The target is a DUF4288 domain-containing protein from Gammaproteobacteria, and the sequence used here may be just one domain of it.

Target sequence: MKNRYAAKLLFQFRIVTSGRTNKVRDIEERIIICAQENAELAYKYSKSYGIESEYHYKNDSGGKVFFEFIGVIDLLHLGNETTKEEVWYDIRRAVNPMERRKKLVPAKHELSAFRK

Its binding site takes in strand residues Phe13, Glu28, Arg30, Tyr55 through Lys58 and Phe67, a helical stretch from Ile51 to Ser53, and loop residues Asp26 and Glu54. The binder is a helical miniprotein of 91 residues.

Starting binder: GRTSEELLAELADVLTNLLKYAKQAAQSGRHVDSIAKEGFEGNIKQLLQELFGDDASRFSDALDELMDRVDAGELTKANAEEFLEMVRRAV

A model of the two together, with the target as the first chain:
């Protein structure tokens, strides 16, 4: 029986110019879904996915840009039902979250799908 | 400079990396990363210029088709291999 897993992957963009590399780098967190028999297989699949996603090219300034996989930073078991819409969850403690809503919840226009 | 064999090997490497990029671009809605796509296209143009000089423009339509397949999410390994073989035959 295959189970659904969600993996959160971390990548970076590293630029090397004349032997020097940038220290402030753009990162990408990516969530992927896979169906595997167990968590060990889901983890192996997720690492392979990250490694296979790597690429590089030369930019206009002669620098070499590396898109690199850093690692799997979380892995969740989502159950075995394919009809559920849940793709990620995180349960943690917070102080008075409803009372801090203005700080914790972005306005609609601040969400990525609504930014121009 | 570099020999034709070295340039063809580098072209194969660029195409391999382009395939990795294109697969990811096709699987997500993120297309703000046109810088990488333009980088790959420039890398290929530079290699063609080194291989063929002024005659490199003969590949402009084929390169445009290749990059159109990237935009459409339709680039395959076979497409990239066909491009590489076309260039190799011209050397």
């Amino acid at each position: 029986m295959k189970n659904r897993y969600a993996a959160k992957l971390l990548f970076q963009f590293r630029i090397v110019t004349s032997g020097r590399t940038n220290k402030v780098r753009d990162i990408e967190e990516r969530i992927i879904i896979c169906a595997q028999e167990n968590a060990e297989l889901a983890y192996k699949y997720s690492k392979s996915y990250g490694i296979e996603s790597e690429y590089h090219y030369k930019n206009d300034s002669g620098g070499k840009v590396f898109f690199e996989f850093i690692g799997v930073i979380d892995l969740l078991h989502l159950g075995n039902e394919t009809t559920k819409e849940e793709v990620w969850y995180d349960i943690r403690r917070a102080v008075n979250p409803m009372e801090r809503r203005k700080k914790l919840v972005p306005a609609k226009h601040e969400l990525s799908a609504f930014r121009k | 400079g570099r020999t034709s064999e070295e340039l063809l090997a580098e072209l194969a490497d660029v195409l391999t990396n382009l395939l990795k990029y294109a697969k990811q671009a096709a699987q997500s809605g993120r297309h703000v990363d046109s810088i990488a796509k333009e980088g790959f296209e420039g890398n290929i143009k530079q290699l063609l210029q080194e291989l063929f000089g002024d005659d490199a423009s003969r590949f402009s339509d084929a390169l445009d088709e290749l990059m159109d397949r990237v935009d459409a999410g339709e680039l395959t390994k076979a497409n990239a291999e066909e491009f590489l073989e076309m260039v190799r035959r011209a050397v």

Every structure and outcome here is computed, with each effect judged from a predicted interface rather than measured. Each variant is made from the best design so far, called the template, and compared with it. Edits are always to the binder.

Problem: What happens with arginine in place of loop residue Gln27, plus threonine in place of Ile35 and alanine in place of Phe40 on helix 2?

Solution: The variant is predicted to be severely damaging, and the template stays. No reliable bound structure emerges. Gln27 and Ile35 only graze the target, whereas Phe40 lies against its Tyr55, His56 and Tyr57. Losing that ring is the likeliest cause, though the edits are not separated.

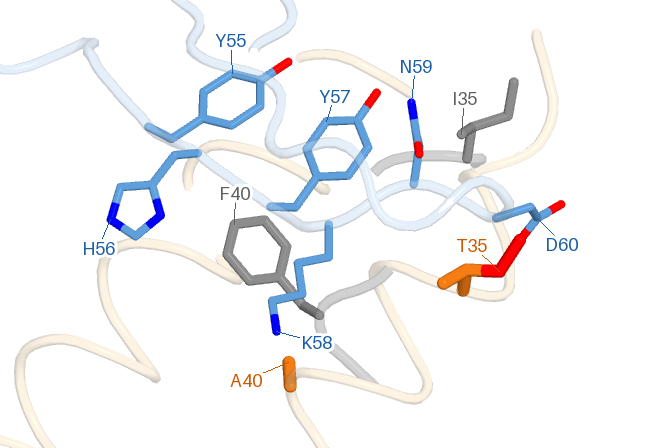
Alanine in place of Phe40 and threonine in place of Ile35 near target residues Tyr55 through Asp60, with old side chains gray, new ones orange and the target's blue. Throughout, dashed lines are the polar contacts of just the one model drawn; only those that persist from model to model count as bonds in the text.

Problem: How does helix 1 take arginine in place of Ser4 and phenylalanine in place of Tyr21?

Solution: The pair is predicted to be advantageous and becomes the template. Position 4 has no lasting target contact either way. Phe21 rests on target Tyr55 as the tyrosine did, so the hydroxyl seems dispensable, and binder Gln24 now also leans on Tyr55. Snugger packing there may explain the gain, but neither edit can claim it alone.

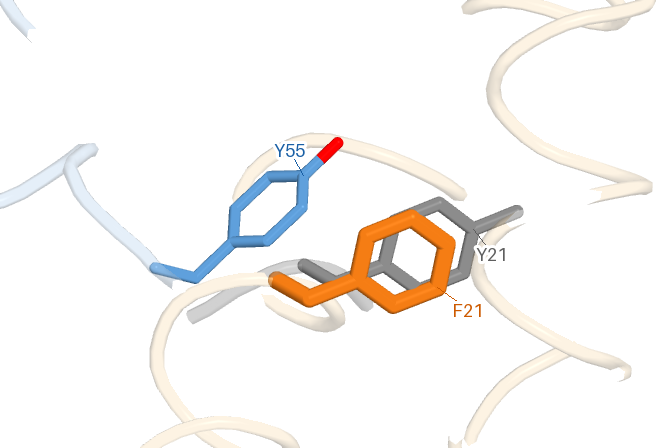
Phenylalanine in place of Tyr21, beside target Tyr55.

Problem: What does isoleucine in place of Ala36 do on helix 2?

Solution: This single edit is predicted to weaken binding sharply and is dropped. Ala36 sits against target Tyr55 and Tyr57, while the variant cannot be docked with confidence. The larger, branched side chain may be hard to accommodate in this template.

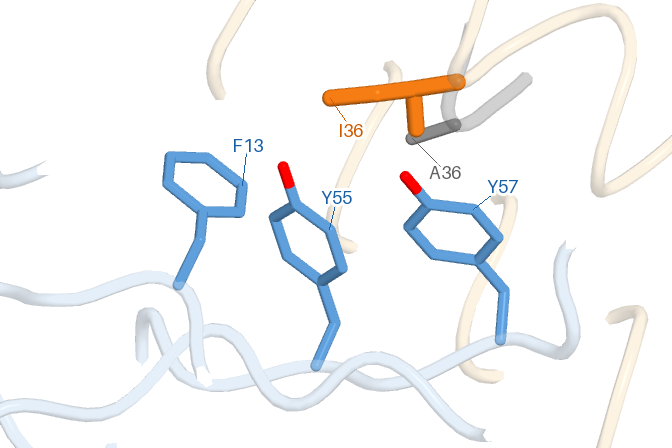
Isoleucine in place of Ala36, with target Phe13, Tyr55 and Tyr57.

Problem: What comes of aspartate in place of both Glu10 and Asn17, with asparagine in place of Lys20, all on helix 1?

Solution: The prediction is heavy damage, so the template holds. The variant's placement is uncertain. In the template, Lys20 only brushes the target, but Glu10 forms a salt bridge with target Lys58 and Asn17 hydrogen-bonds to the backbone and side chain of target His56. Aspartate has less reach than glutamate and lacks asparagine's hydrogen-bond donor, so either contact could suffer.

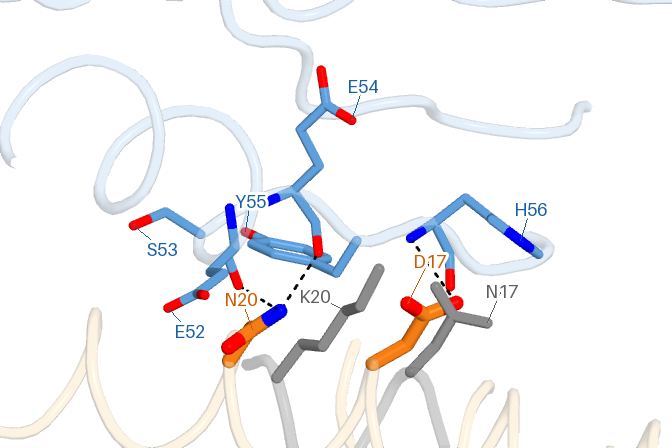
Aspartate in place of Asn17 and asparagine in place of Lys20, along target residues Glu52 through His56.

Problem: How about glutamate in place of Asp13 on helix 1 and alanine in place of loop residue Arg30?

Solution: Predicted binding falls steeply, and neither edit is kept. Glu13 packs against and hydrogen-bonds to target His56, which Asp13 hardly reaches. However, Ala30 gives up the salt bridge with target Glu28. That bridge may matter more, even though it puts the binder's arginine near the target's own positively charged Arg30.

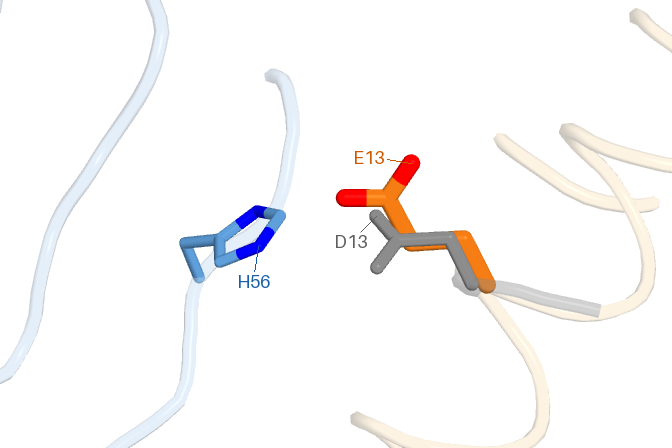
Glutamate in place of Asp13, beside target His56.

Problem: What is the effect of arginine in place of Val32 on helix 2?

Solution: It is predicted to strengthen binding, and Arg32 joins the template. Valine touches target Phe13; arginine keeps that contact and adds a salt bridge with target Asp26. Its long hydrocarbon stem and charged tip appear well suited to a spot where an aromatic ring neighbours an acid.

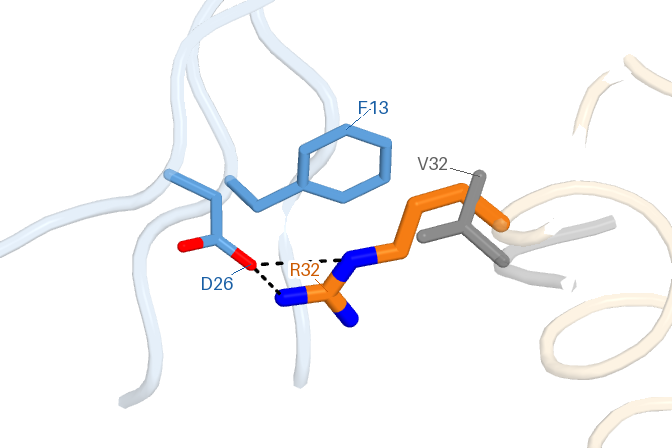
Arginine in place of Val32, with target Phe13 and Asp26.

Problem: What follows from isoleucine in place of Ala36 and alanine in place of Gly39 on helix 2, with glutamate in place of Arg89 on helix 4?

Solution: The combination is predicted to be advantageous, and all three edits enter the template. Ile36 keeps alanine's contacts with target Tyr55 and Tyr57 and extends to target Phe13. Ala39 settles against Tyr57, which glycine scarcely touched, although binder Phe40 loses contact with target His56. Position 89 stays clear of the interface. Since isoleucine alone was damaging earlier, its fit seems to depend on context, perhaps on Arg32 or Ala39.

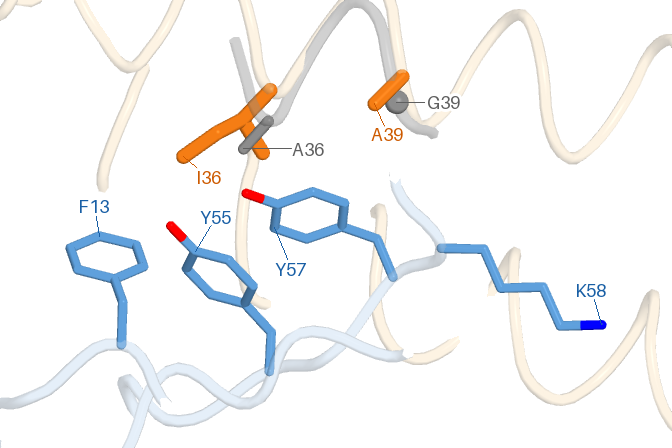
Isoleucine in place of Ala36 and alanine in place of Gly39, with target Phe13, Tyr55, Tyr57 and Lys58.

Problem: What about aspartate in place of both Ser34 and Gln46 on helix 2, and glutamine in place of Arg69 on helix 3?

Solution: These edits are predicted to be tolerated, with no real gain, so they are not carried forward. None of the positions engages the target consistently before or after, which probably explains why the added negative charge matters so little.

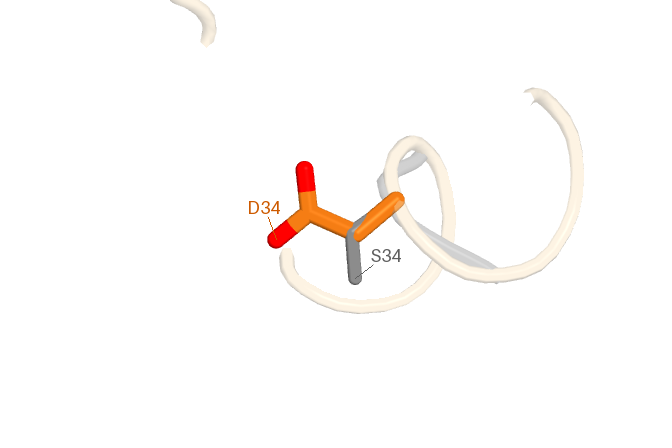
Aspartate in place of Ser34, with no target residue near enough to draw.

Problem: How does the binder fare with tyrosine in place of Asp13 and tryptophan in place of Phe40?

Solution: The pair is expected to weaken binding greatly and is discarded. In the current template, Asp13 hydrogen-bonds to target His56 and Phe40 lies on target Tyr55 and Tyr57. The variant has no dependable binding arrangement, so crowding by either bulky ring is only a guess.

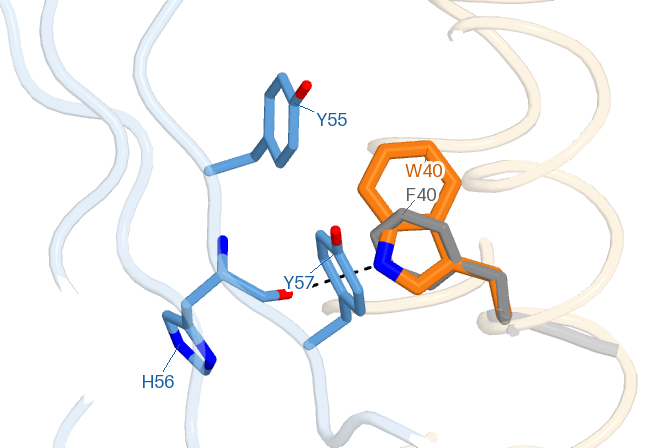
Tryptophan in place of Phe40, with target Tyr55, His56 and Tyr57.

Problem: What results from tyrosine in place of Lys20 and tryptophan in place of Gln24 on helix 1?

Solution: A large loss is predicted, leaving the template unchanged. Lys20 hydrogen-bonds to the backbone of target Glu54, and Gln24 to target Arg30 and the backbone of target Ser53. Tyr20 merely rests on target Glu52 and Trp24 on target Arg30, while binder Asn43 stops packing against target Lys58. Aromatic bulk seems a poor substitute for hydrogen bonds along this polar edge.

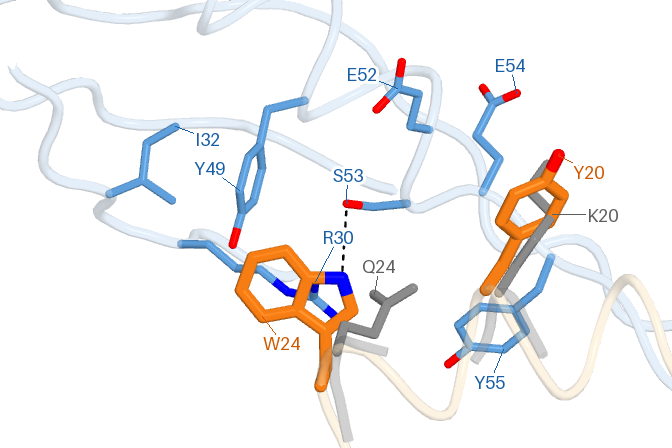
Tyrosine in place of Lys20 and tryptophan in place of Gln24, near target residues including Arg30, Glu52, Ser53 and Glu54.

Problem: What if tyrosine goes in place of both Asn17 and Ala39, and methionine in place of Arg30?

Solution: This variant is predicted to be highly damaging and is set aside. Tyr17 still lies against target Tyr55 and His56 but loses asparagine's hydrogen bonds, and Met30 loses the bridge to target Glu28. Binder Asp13 and Lys20 also shed their hydrogen bonds. Tyr39 reaches beyond target Tyr57 to Asn59 and Asp60, apparently without making up the difference.

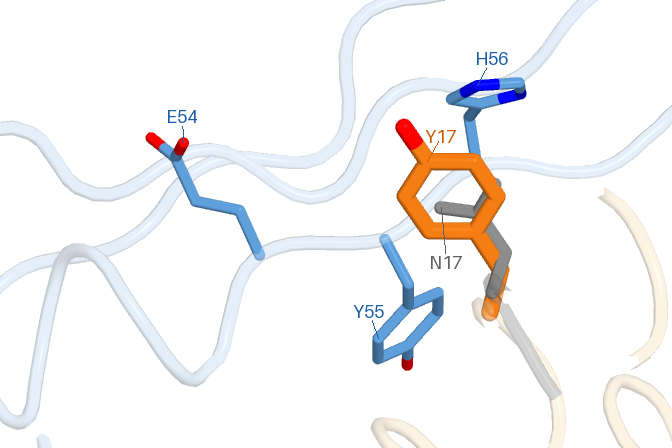
Tyrosine in place of Asn17, with target Glu54, Tyr55 and His56.

Problem: How do leucine in place of Arg30 and valine in place of Ile36 affect the design?

Solution: Together they are predicted to weaken binding substantially, and both are dropped. Leu30 leaves the interface, and binder Arg32 switches from target Asp26 to the vacated target Glu28. The shorter Val36 keeps target Tyr55 and Tyr57 but misses Phe13. The lost pairing and the reduced packing could both contribute.

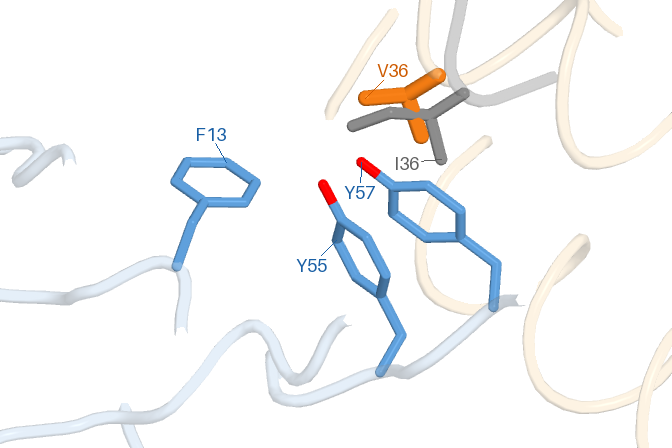
Valine in place of Ile36, with target Phe13, Tyr55 and Tyr57.

Problem: What happens with glycine in place of Phe21 and glutamine in place of Arg30?

Solution: Severe damage is predicted, and the template stands. The modelled complex is too uncertain to read. Glycine removes the ring that covers target Tyr55 and may loosen helix 1, while neutral glutamine cannot form a salt bridge with target Glu28.

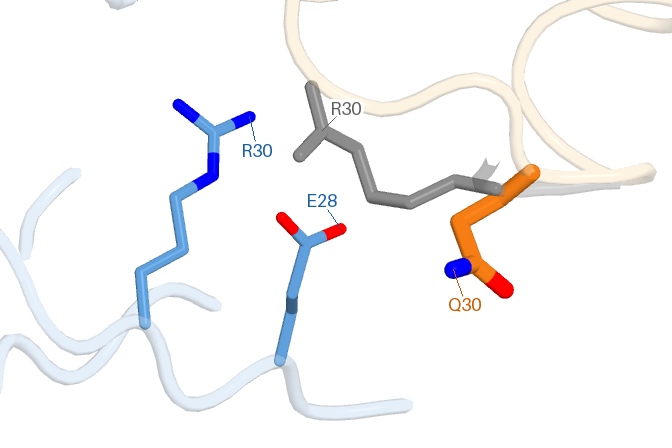
Glutamine in place of Arg30, with the variant laid onto the template's pose beside target Glu28 and Arg30.

Problem: What do histidine in place of Asn17 and serine in place of Gln24 do?

Solution: They are predicted to weaken binding and are not adopted. His17 reproduces asparagine's packing and its hydrogen bonds to target His56. Ser24 still bonds to target Arg30, but no longer reaches target Ser53 or Tyr55. That points to the shorter side chain at position 24, without clearing histidine.

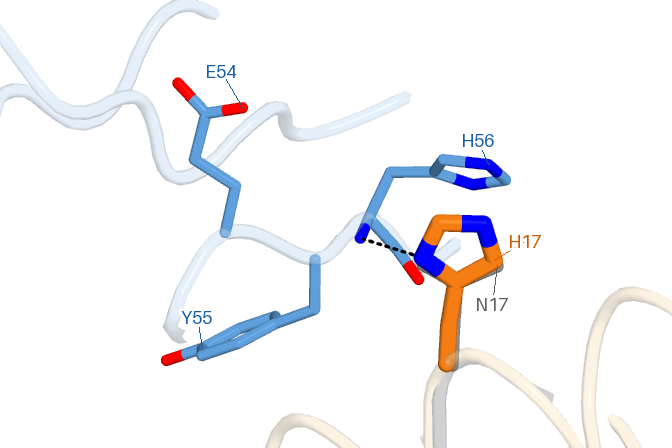
Histidine in place of Asn17, with target Glu54, Tyr55 and His56.

Problem: How about glutamate in place of Arg30 and tyrosine in place of Phe40?

Solution: The pair is predicted to be damaging, so the template remains. Glu30 loses the bridge to target Glu28 and forms none with target Arg30. Tyr40 gains a hydrogen bond to the backbone of target His56 and stays on Tyr57, but leaves Tyr55. The new bond seems insufficient to offset these losses.

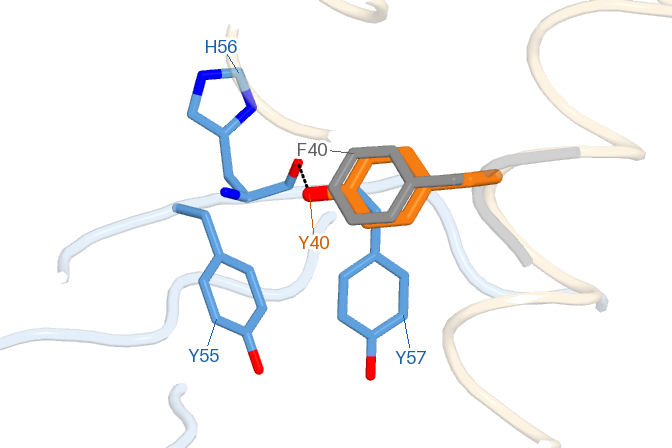
Tyrosine in place of Phe40, with target Tyr55, His56 and Tyr57.

Problem: What comes of leucine in place of both Asn17 and Arg32?

Solution: Binding is expected to be far weaker, and the variant is rejected. It finds no convincing position on the target. Leucine's side chain can supply neither Asn17's hydrogen bonds to target His56 nor Arg32's salt bridge with target Asp26, which plausibly accounts for the result.

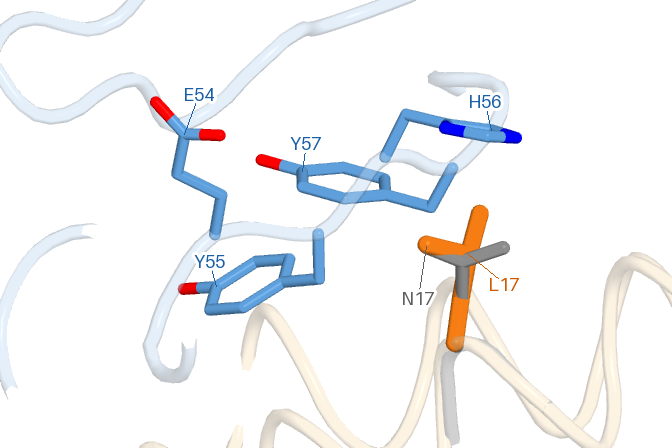
Leucine in place of Asn17, with the variant laid onto the template's pose beside target residues Glu54 through Tyr57.

Problem: What is the effect of tyrosine in place of Ala39 and arginine in place of Asn43 on helix 2?

Solution: The edits are predicted to be very damaging and are left behind. Tyr39 again spreads from target Tyr57 to Asn59 and Asp60. Asn43 packs against target Lys58 and hydrogen-bonds to its backbone, whereas Arg43 just brings a like charge close, and binder Glu10 loses its bridge to that lysine. Disruption around Lys58 is a likely cause, though Tyr39 may share the blame.

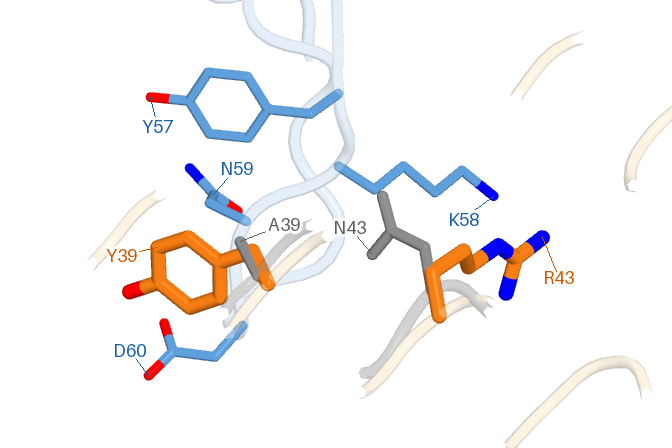
Tyrosine in place of Ala39 and arginine in place of Asn43, with target Tyr57, Lys58, Asn59 and Asp60.

The best design overall carries Arg4, Phe21, Arg32, Ile36, Ala39 and Glu89. Its interface is modelled with confidence, and it is predicted to bind far better than the starting design.

Final binder: GRTREELLAELADVLTNLLKFAKQAAQSGRHRDSIIKEAFEGNIKQLLQELFGDDASRFSDALDELMDRVDAGELTKANAEEFLEMVREAV

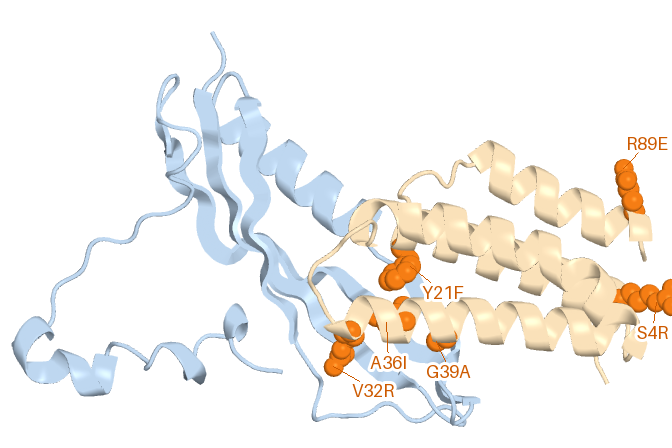
The whole final complex, with the target pale blue, the binder pale orange and side chains that differ from the start as orange spheres.

For this target, the predictions favor a closely fitted hydrophobic patch over its Phe13, Tyr55 and Tyr57. On the binder, that means phenylalanine at 21 and 40, a small alanine at 39, and isoleucine at 36, which succeeds only alongside other edits.

Around that patch, they favor polar side chains with the reach to meet specific partners. Binder Asp13 and Asn17 bond to target His56, Lys20 to the Glu54 backbone, Gln24 to Arg30 and the Ser53 backbone, and Asn43 to the Lys58 backbone. Complementary charges complete the interface: binder Glu10 pairs with target Lys58, Arg30 with Glu28, and Arg32 with Asp26.

The predictions argue against trading those polar residues for bulky or greasy ones, resizing Phe40, or putting a positive charge at position 43. Every variant lacking the binder's Arg30 also fares worse. Most of these edits come in combination, so the overall pattern is firmer than the verdict on any one residue.